The target was the ArnR1-like winged helix-turn-helix domain-containing protein from Nitrososphaerota.

Target sequence: MRQEKRHKLQLFYEILCAIEDDAAHNEVARPTHVQHSTRLSYDKMMNHFSELEEKGMIHRVSGLVAITAKGRKFVEQYDELTRLIESAGL

Starting minibinder sequence: MSREELLARAKRGGVKSIRLRLEKEDGTVVELTYAKGELTESENVSRELLSLMREFARFFDDAKDDIVELFLSIMEIVSKRGSIEVN

Structure prediction before any mutation:
Amino acid sequence: MRQEKRHKLQLFYEILCAIEDDAAHNEVARPTHVQHSTRLSYDKMMNHFSELEEKGMIHRVSGLVAITAKGRKFVEQYDELTRLIESAGL
Amino acid sequence: MSREELLARAKRGGVKSIRLRLEKEDGTVVELTYAKGELTESENVSRELLSLMREFARFFDDAKDDIVELFLSIMEIVSKRGSIEVN
């Protein structure tokens, strides 16, 4: 069964949000929390982490992950995009 | 053409331009075109929306398959009121 539910933009947004949510105490997030929150297989999640890191949106820190300023900007702009699309009647 | 087929075509470098056509609730058509490394308005795009989409394109480093993924993602957000034309 193929479960291609989310486009890349949405996947990045959800992963980055999960990282922000888990990072409350230590400024880093646990990959297991991100996996659980996003319902991704481990291999798929790690591939997305590699792409996000290559794009400068996250950093890996001793087996944990941290969102960067660029990653937080992506989340903010995703929120703005959905708001503008809704207000434009699209 | 399927999402996967469209992305495969973009990866092969067979894409000269990508056009996203969206219909507003009032029937107005919004068009965006990506060609020659530039995102340009064809019709009825607000300056704010165009600016925001240009910012998003920069997250994807001008790779044509990433731009196709951006447009596909926008269509998902807009639901059923759009089409993509690739040349």
């Amino acid at each position: 069964m193929r479960q291609e539910k989310r486009h890349k933009l949405q996947l990045f947004y959800e992963i980055l949000c999960a990282i922000e949510d888990d990072a409350a105490h230590n400024e880093v997030a646990r990959p297991t929390h991100v996996q659980h929150s996003t319902r991704l297989s481990y291999d798929k999640m790690m591939n997305h982490f590699s792409e996000l890191e290559e794009k400068g949106m996250i950093h890996r820190v001793s087996g944990l992950v941290a969102i960067t300023a660029k990653g937080r900007k992506f989340v903010e702009q995703y929120d703005e995009l959905t708001r503008l699309i809704e207000s434009a009647g699209l | 053409m399927s999402r996967e087929e469209l992305l495969a075509r973009a990866k092969r470098g067979g894409v000269k331009s990508i056009r996203l056509r969206l219909e507003k609730e009032d029937g107005t058509v919004v068009e965006l075109t990506y060609a020659k490394g530039e995102l340009t308005e064809s019709e009825n795009v607000s300056r704010e929306l165009l600016s925001l989409m240009r910012e998003f394109a920069r997250f994807f480093d001008d790779a044509k398959d990433d731009i196709v993924e951006l447009f596909l993602s926008i269509m998902e957000i807009v639901s059923k009121r759009g089409s993509i034309e690739v040349n």

Every structure and binding outcome described here came from computation, not from experiment.

Trial 1 changed binder Ser73 to Met, in helix 3, and predicted affinity increased. The starting design could not be placed reliably on the target, whereas Met73 settled against target Leu9 and Tyr78. A long, flexible, nonpolar side chain probably suited this hydrophobic surface better than a short hydroxyl group did. This variant became the incumbent.

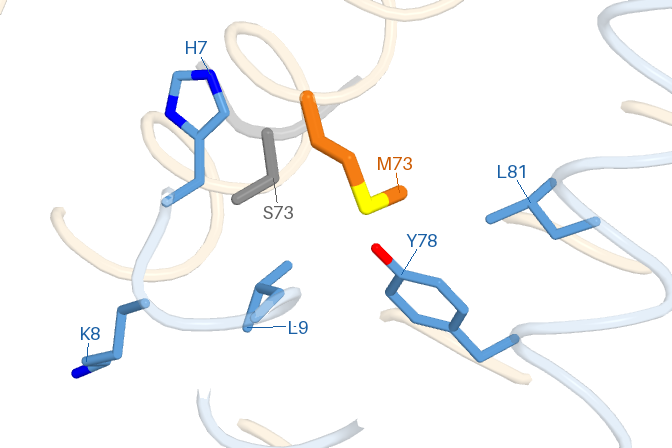
Binder Ser73 to Met, with the old side chain in gray, the new one in orange, and target His7, Lys8, Leu9, Tyr78 and Leu81 in blue. These views use one predicted model apiece and draw its polar contacts as dashes; only those that persist from model to model count as bonds in the text.

Trial 2, binder Leu72 to Gln in helix 3, left predicted affinity about the same. Leucine had made no consistent contact with the target, and glutamine only grazed target His7. Among the shifts elsewhere, binder Glu55 gained a salt bridge to target Lys73, while binder Ile77 lost contact with target Thr82 and Glu86. The substitution was not kept.

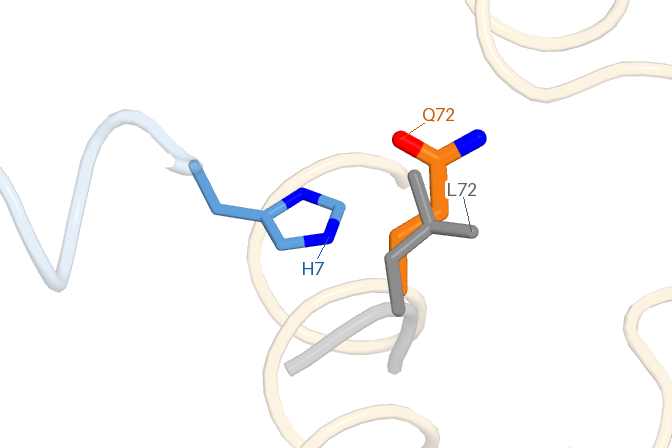
Binder Leu72 to Gln, shown with target His7.

In trial 3, binder Leu52 to His in helix 2 came out ahead in the prediction and was carried forward. Leucine had rested against target Glu80 and Leu81; histidine lay against Glu80 and Leu84, and binder Glu55 lost a hydrogen bond to target Gln77. A more polar residue may have been easier to accommodate beside the acidic Glu80, though the contacts gave no clear reason for the gain.

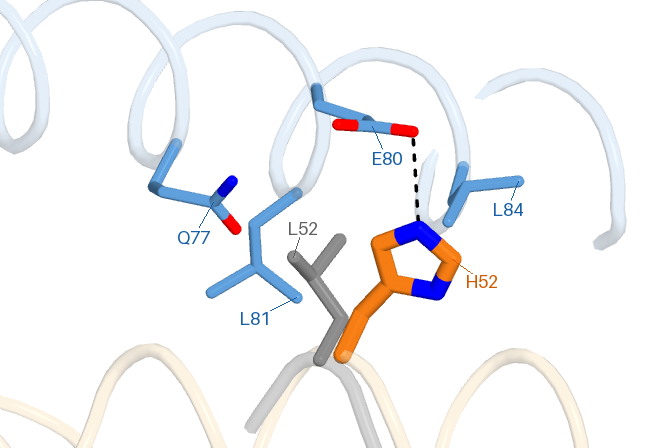
Binder Leu52 to His, with target Gln77, Glu80, Leu81 and Leu84.

Trial 4 returned binder Met73 to Ser, and predicted affinity decreased sharply. Serine still touched target Leu9 but no longer reached Tyr78, and binder Leu49 came away from target Leu90. This suggested that the reach of methionine across the hydrophobic surface mattered. Met73 stayed.

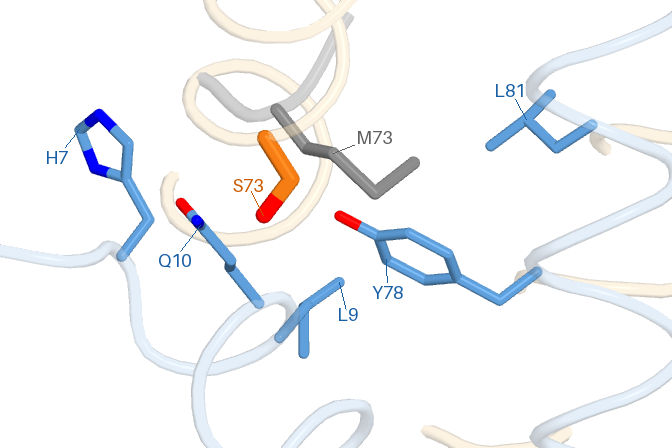
Binder Met73 to Ser, with target His7, Leu9, Gln10, Tyr78 and Leu81.

Trial 5, binder Glu55 to Phe in helix 2, was predicted to impair binding severely and was dropped. Glutamate had only brushed target Gln77, yet with phenylalanine the complex could no longer be modelled with confidence. So light a contact did not explain the loss. Possibly an acidic, water-exposed side chain suited the neighborhood of target Lys73 better than a bulky ring.

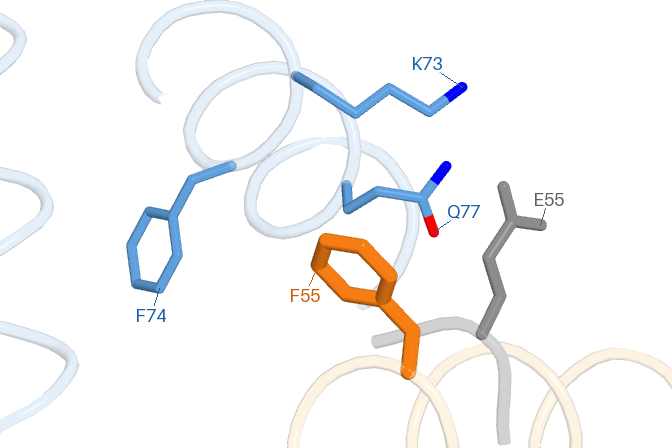
Binder Glu55 to Phe, near target Lys73, Phe74 and Gln77.

Trial 6 changed binder His52 to Ala and finished level with the incumbent in the prediction. Histidine's contacts with target Glu80 and Leu84 gave way to glancing ones with Leu81 and Leu84, while binder Leu49 picked up target Ile85. Since alanine did about as well, the gain in trial 3 may have owed more to removing leucine than to adding histidine. His52 was retained.

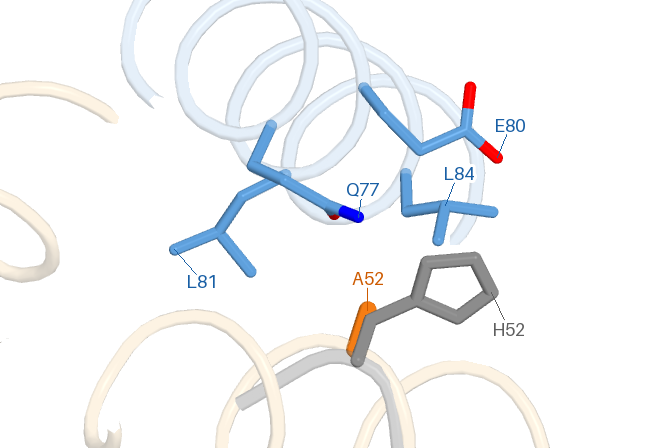
Binder His52 to Ala, with target Gln77, Glu80, Leu81 and Leu84.

In trial 7, binder Phe56 to Leu in helix 2 made little difference to predicted binding. Both side chains nestled among target Phe74, Gln77, Tyr78 and Leu81, so this site appeared to accept nonpolar bulk with or without an aromatic ring. Other contacts were traded: binder Met53 gained target Leu81, for example, while binder Asp66 lost its salt bridge to target Lys55. The incumbent kept Phe56.

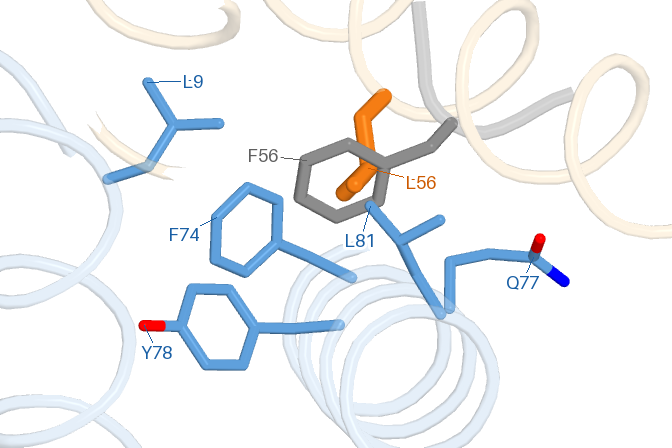
Binder Phe56 to Leu, among target Leu9, Phe74, Gln77, Tyr78 and Leu81.

Trial 8, binder Glu48 to Met in helix 2, came out behind in the prediction. Methionine leaned on target Leu84, which glutamate had hardly reached, and further contacts appeared, including binder Met73 with target Leu81. The added packing did not account for the decline; losing a charge at an exposed edge was one possible cost. Glu48 stayed.

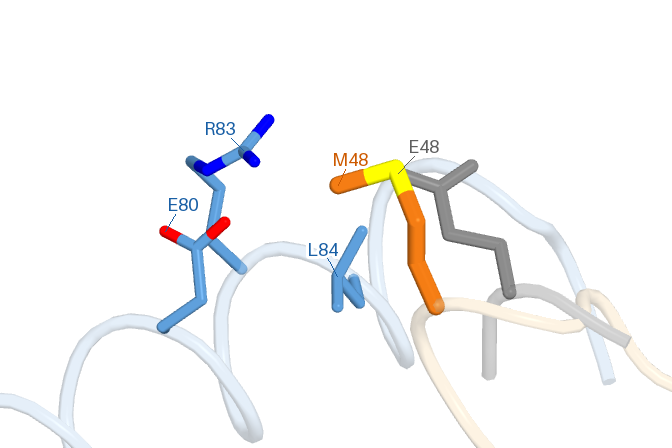
Binder Glu48 to Met, beside target Glu80, Arg83 and Leu84.

Trial 9 changed binder Leu70 to Phe, in helix 3, and was predicted to improve binding. Leucine had sat against target Leu9, whereas phenylalanine met target Leu81. The larger ring plausibly filled more of the hydrophobic space between the binder and the target helix carrying Leu81. Phe70 joined Met73 and His52 in the incumbent.

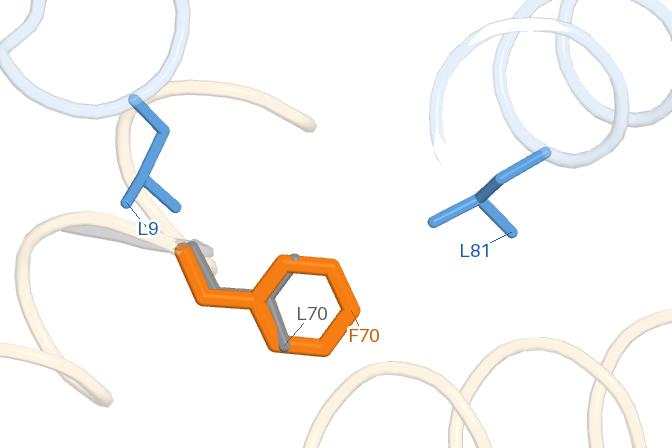
Binder Leu70 to Phe, with target Leu9 and Leu81.

With binder Phe70 to Met in trial 10, predicted affinity decreased. Methionine gave up target Leu81 and only skimmed Leu9, and binder Met73 lost its own contact with that Leu9. Gains elsewhere, including a salt bridge from binder Asp65 to target Lys8, did not compensate. Both leucine and methionine had now trailed phenylalanine, suggesting a preference for a broad, rigid ring, and Phe70 remained.

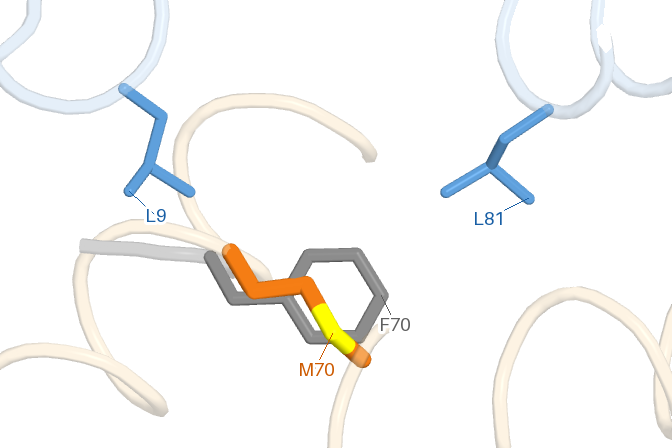
Binder Phe70 to Met, with target Leu9 and Leu81.

Trial 11, binder Glu41 to Ala in strand 3, came out ahead in the prediction and gave the new incumbent. Neither side chain held a lasting contact with the target, and the difference at the interface was that binder Ile74 now met target Ile85. Any effect was presumably indirect, perhaps through a small adjustment of the binder's fold.

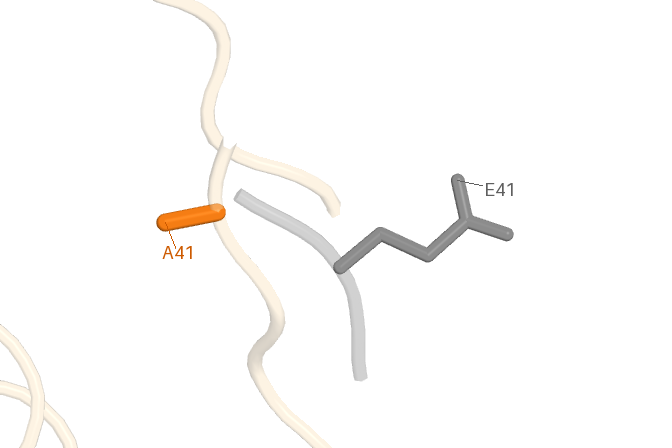
Binder Glu41 to Ala, with no target residue near enough to be drawn.

Trial 12 changed binder Asp65 to Ala, in helix 3, and was predicted to impair binding. Aspartate had been just within reach of target Lys8, while alanine made no stable contact. Opposite charges attract without close packing, so the carboxylate may have contributed more than its faint contact implied. Asp65 was kept.

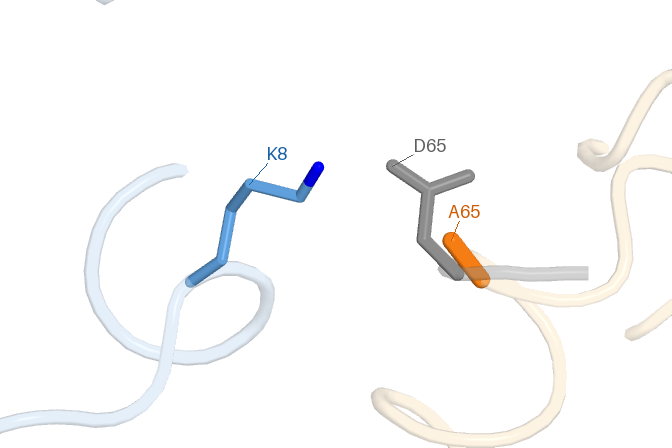
Binder Asp65 to Ala, beside target Lys8.

In trial 13, binder Phe59 to Gln in helix 2 fell far behind in the prediction and was discarded. The ring had been seated among target Met57, Lys70, Lys73, Phe74 and Gln77; glutamine offered only a hydrogen bond to Gln77. Binder Phe70 also lost target Leu81, and binder Leu49 lost target Leu90. Polar bonding apparently could not replace a ring buried against methionine, phenylalanine and the aliphatic stems of the lysines.

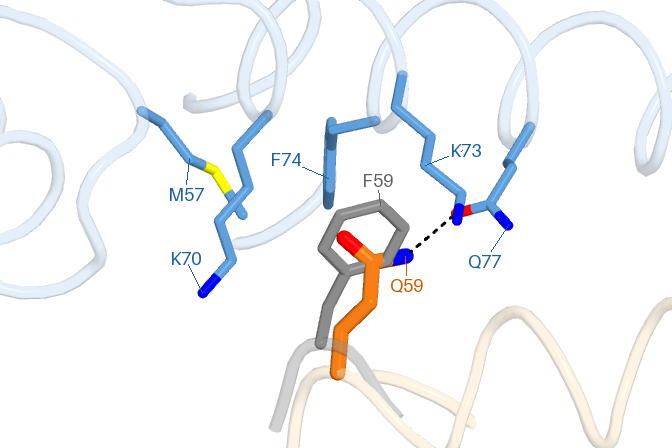
Binder Phe59 to Gln, among target Met57, Lys70, Lys73, Phe74 and Gln77.

Trial 14 changed binder Val45 to Ile, in a loop, and predicted affinity held roughly steady. Valine had touched target Leu90, but isoleucine, despite its extra carbon, kept no regular contact. That particular interaction therefore seemed dispensable. The incumbent was unchanged.

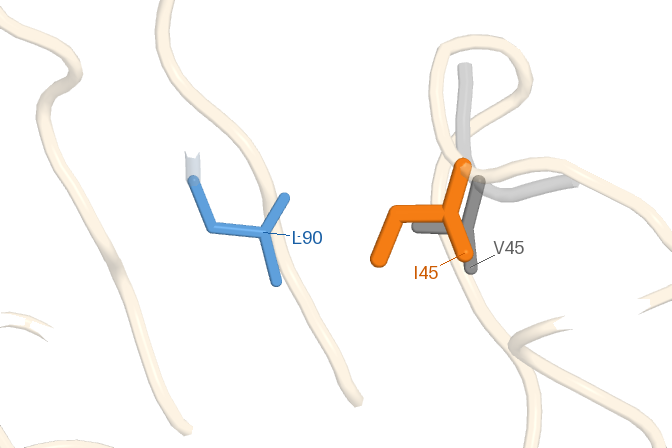
Binder Val45 to Ile, near target Leu90.

Trial 15 repeated binder Met73 to Ser, now alongside Phe70 and Ala41, and predicted affinity decreased. Methionine had spanned target Leu9, Tyr78 and Leu81; serine kept Leu9 and hydrogen-bonded to target His7. Other hydrogen bonds formed, but binder Asp66 lost its salt bridge to target Lys8, and binder Val30 and Leu49 left target Leu90. The penalty was smaller than in trial 4, yet it again pointed to a need for nonpolar reach, and Met73 stayed.

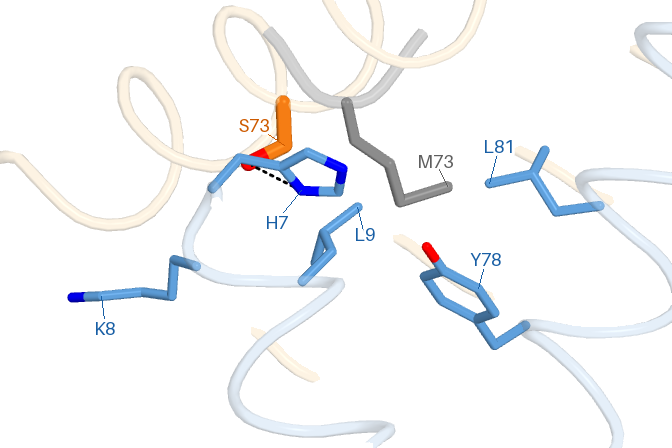
Binder Met73 to Ser, with target His7, Lys8, Leu9, Tyr78 and Leu81.

Trial 16, binder Lys80 to Tyr in a loop, was about neutral for predicted binding and was not adopted. Lysine had made only marginal contact with target Leu90, and tyrosine did little more with Gly89 and Leu90. Binder Lys24 gained a hydrogen bond to the backbone of target Leu90, while binder Leu22 lost contact with that residue. The ring seemed to find no pocket at the target's C-terminus.

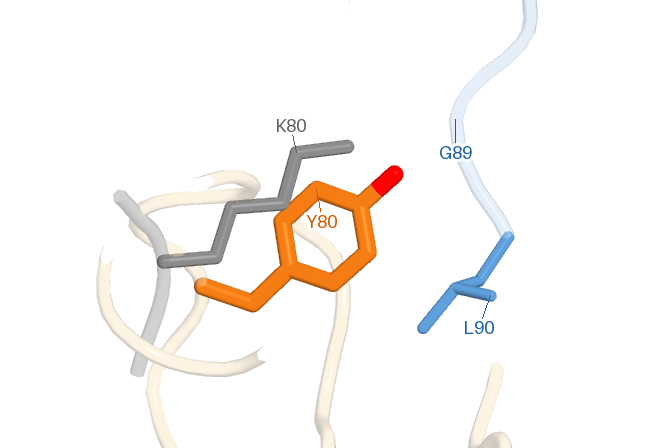
Binder Lys80 to Tyr, near target Gly89 and Leu90.

In trial 17, binder Glu69 to Arg in helix 3 came out behind in the prediction. Glutamate had lain along target Lys8 and Leu9 and hydrogen-bonded to the Lys8 backbone. Arginine preserved the packing but lost that bond and put a positive charge beside the lysine, whose salt bridge with binder Asp66 also disappeared. Both repulsion and the missing bonds probably contributed. Glu69 was retained.

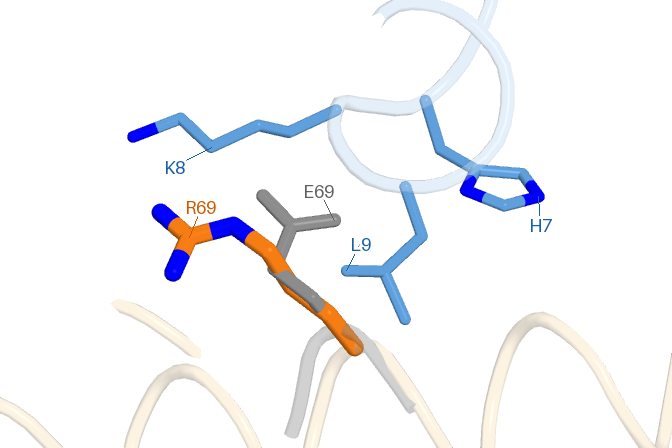
Binder Glu69 to Arg, with target His7, Lys8 and Leu9.

Trial 18 changed binder Phe59 to Met, and predicted affinity decreased steeply. Methionine maintained contact with target Lys73, Phe74 and Gln77 but not with Met57 or Lys70, and gains elsewhere, such as binder Phe60 against target Phe74, did not make up for it. Taken with the glutamine result, this implied that the site needed the size and flat shape of the ring as well as its hydrophobicity. Phe59 stayed.

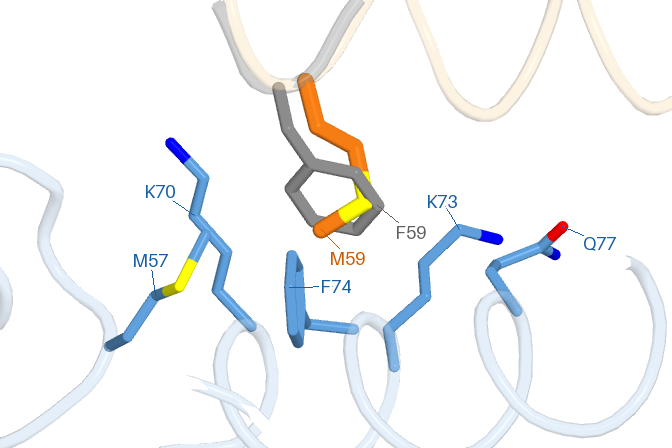
Binder Phe59 to Met, among target Met57, Lys70, Lys73, Phe74 and Gln77.

Trial 19, binder Glu69 to Trp, was predicted to impair binding greatly and was rejected. Tryptophan covered target His7, Lys8 and Leu9, and its backbone hydrogen-bonded to His7, but the bond to the Lys8 backbone was gone, as was the contact of binder Leu49 with target Leu90. Like arginine, it removed a carboxylate that appeared well matched to this part of the target, and its bulk may have added to the cost.

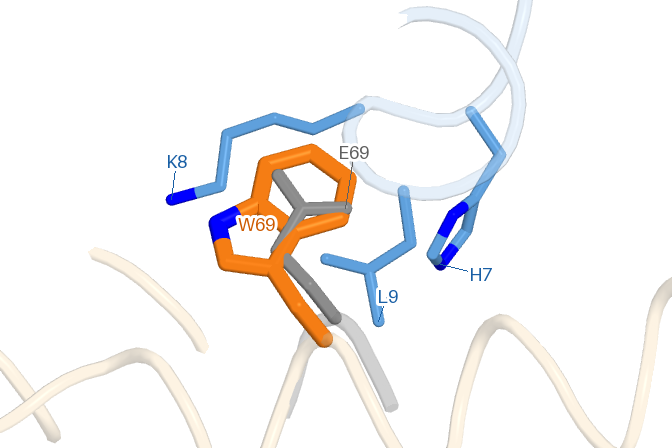
Binder Glu69 to Trp, with target His7, Lys8 and Leu9.

The best design of the series was the incumbent from trial 11, carrying Glu41 to Ala, Leu52 to His, Leu70 to Phe and Ser73 to Met. It came out far ahead of the start in the prediction, and its interface was modelled with confidence.

Final minibinder sequence: MSREELLARAKRGGVKSIRLRLEKEDGTVVELTYAKGELTASENVSRELLSHMREFARFFDDAKDDIVEFFLMIMEIVSKRGSIEVN

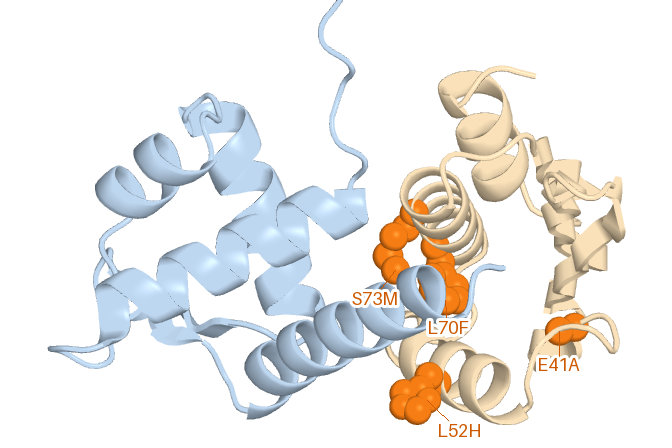
The whole final complex, with the target in pale blue, the binder in pale orange, and the side chains that differ from the start as orange spheres.

Overall, the predictions favored well-fitted hydrophobic side chains on binder helices 2 and 3. They preferred an aromatic ring at binder position 59, set among target Met57, Lys70, Lys73, Phe74 and Gln77; a long nonpolar side chain at 73, across target Leu9, Tyr78 and Leu81; and phenylalanine at 70, against target Leu9 and Leu81 in the final model. Binder position 56 accepted either phenylalanine or leucine.

Around that core they favored acidic binder residues: Glu69 bonded to the backbone of target Lys8, with Asp65 nearby. Binder Asp66 formed salt bridges to target Lys8 and Lys55, though it was never varied. Histidine or alanine served at binder position 52, alanine was preferred to glutamate at 41 for unclear reasons, and positions 45, 72 and 80 tolerated the substitutions tried. The predictions argued against giving up the binder's rings at 59 or 70, shortening 73 to serine, removing or reversing negative charge near target Lys8, and replacing binder Glu48 or Glu55 with large hydrophobic residues.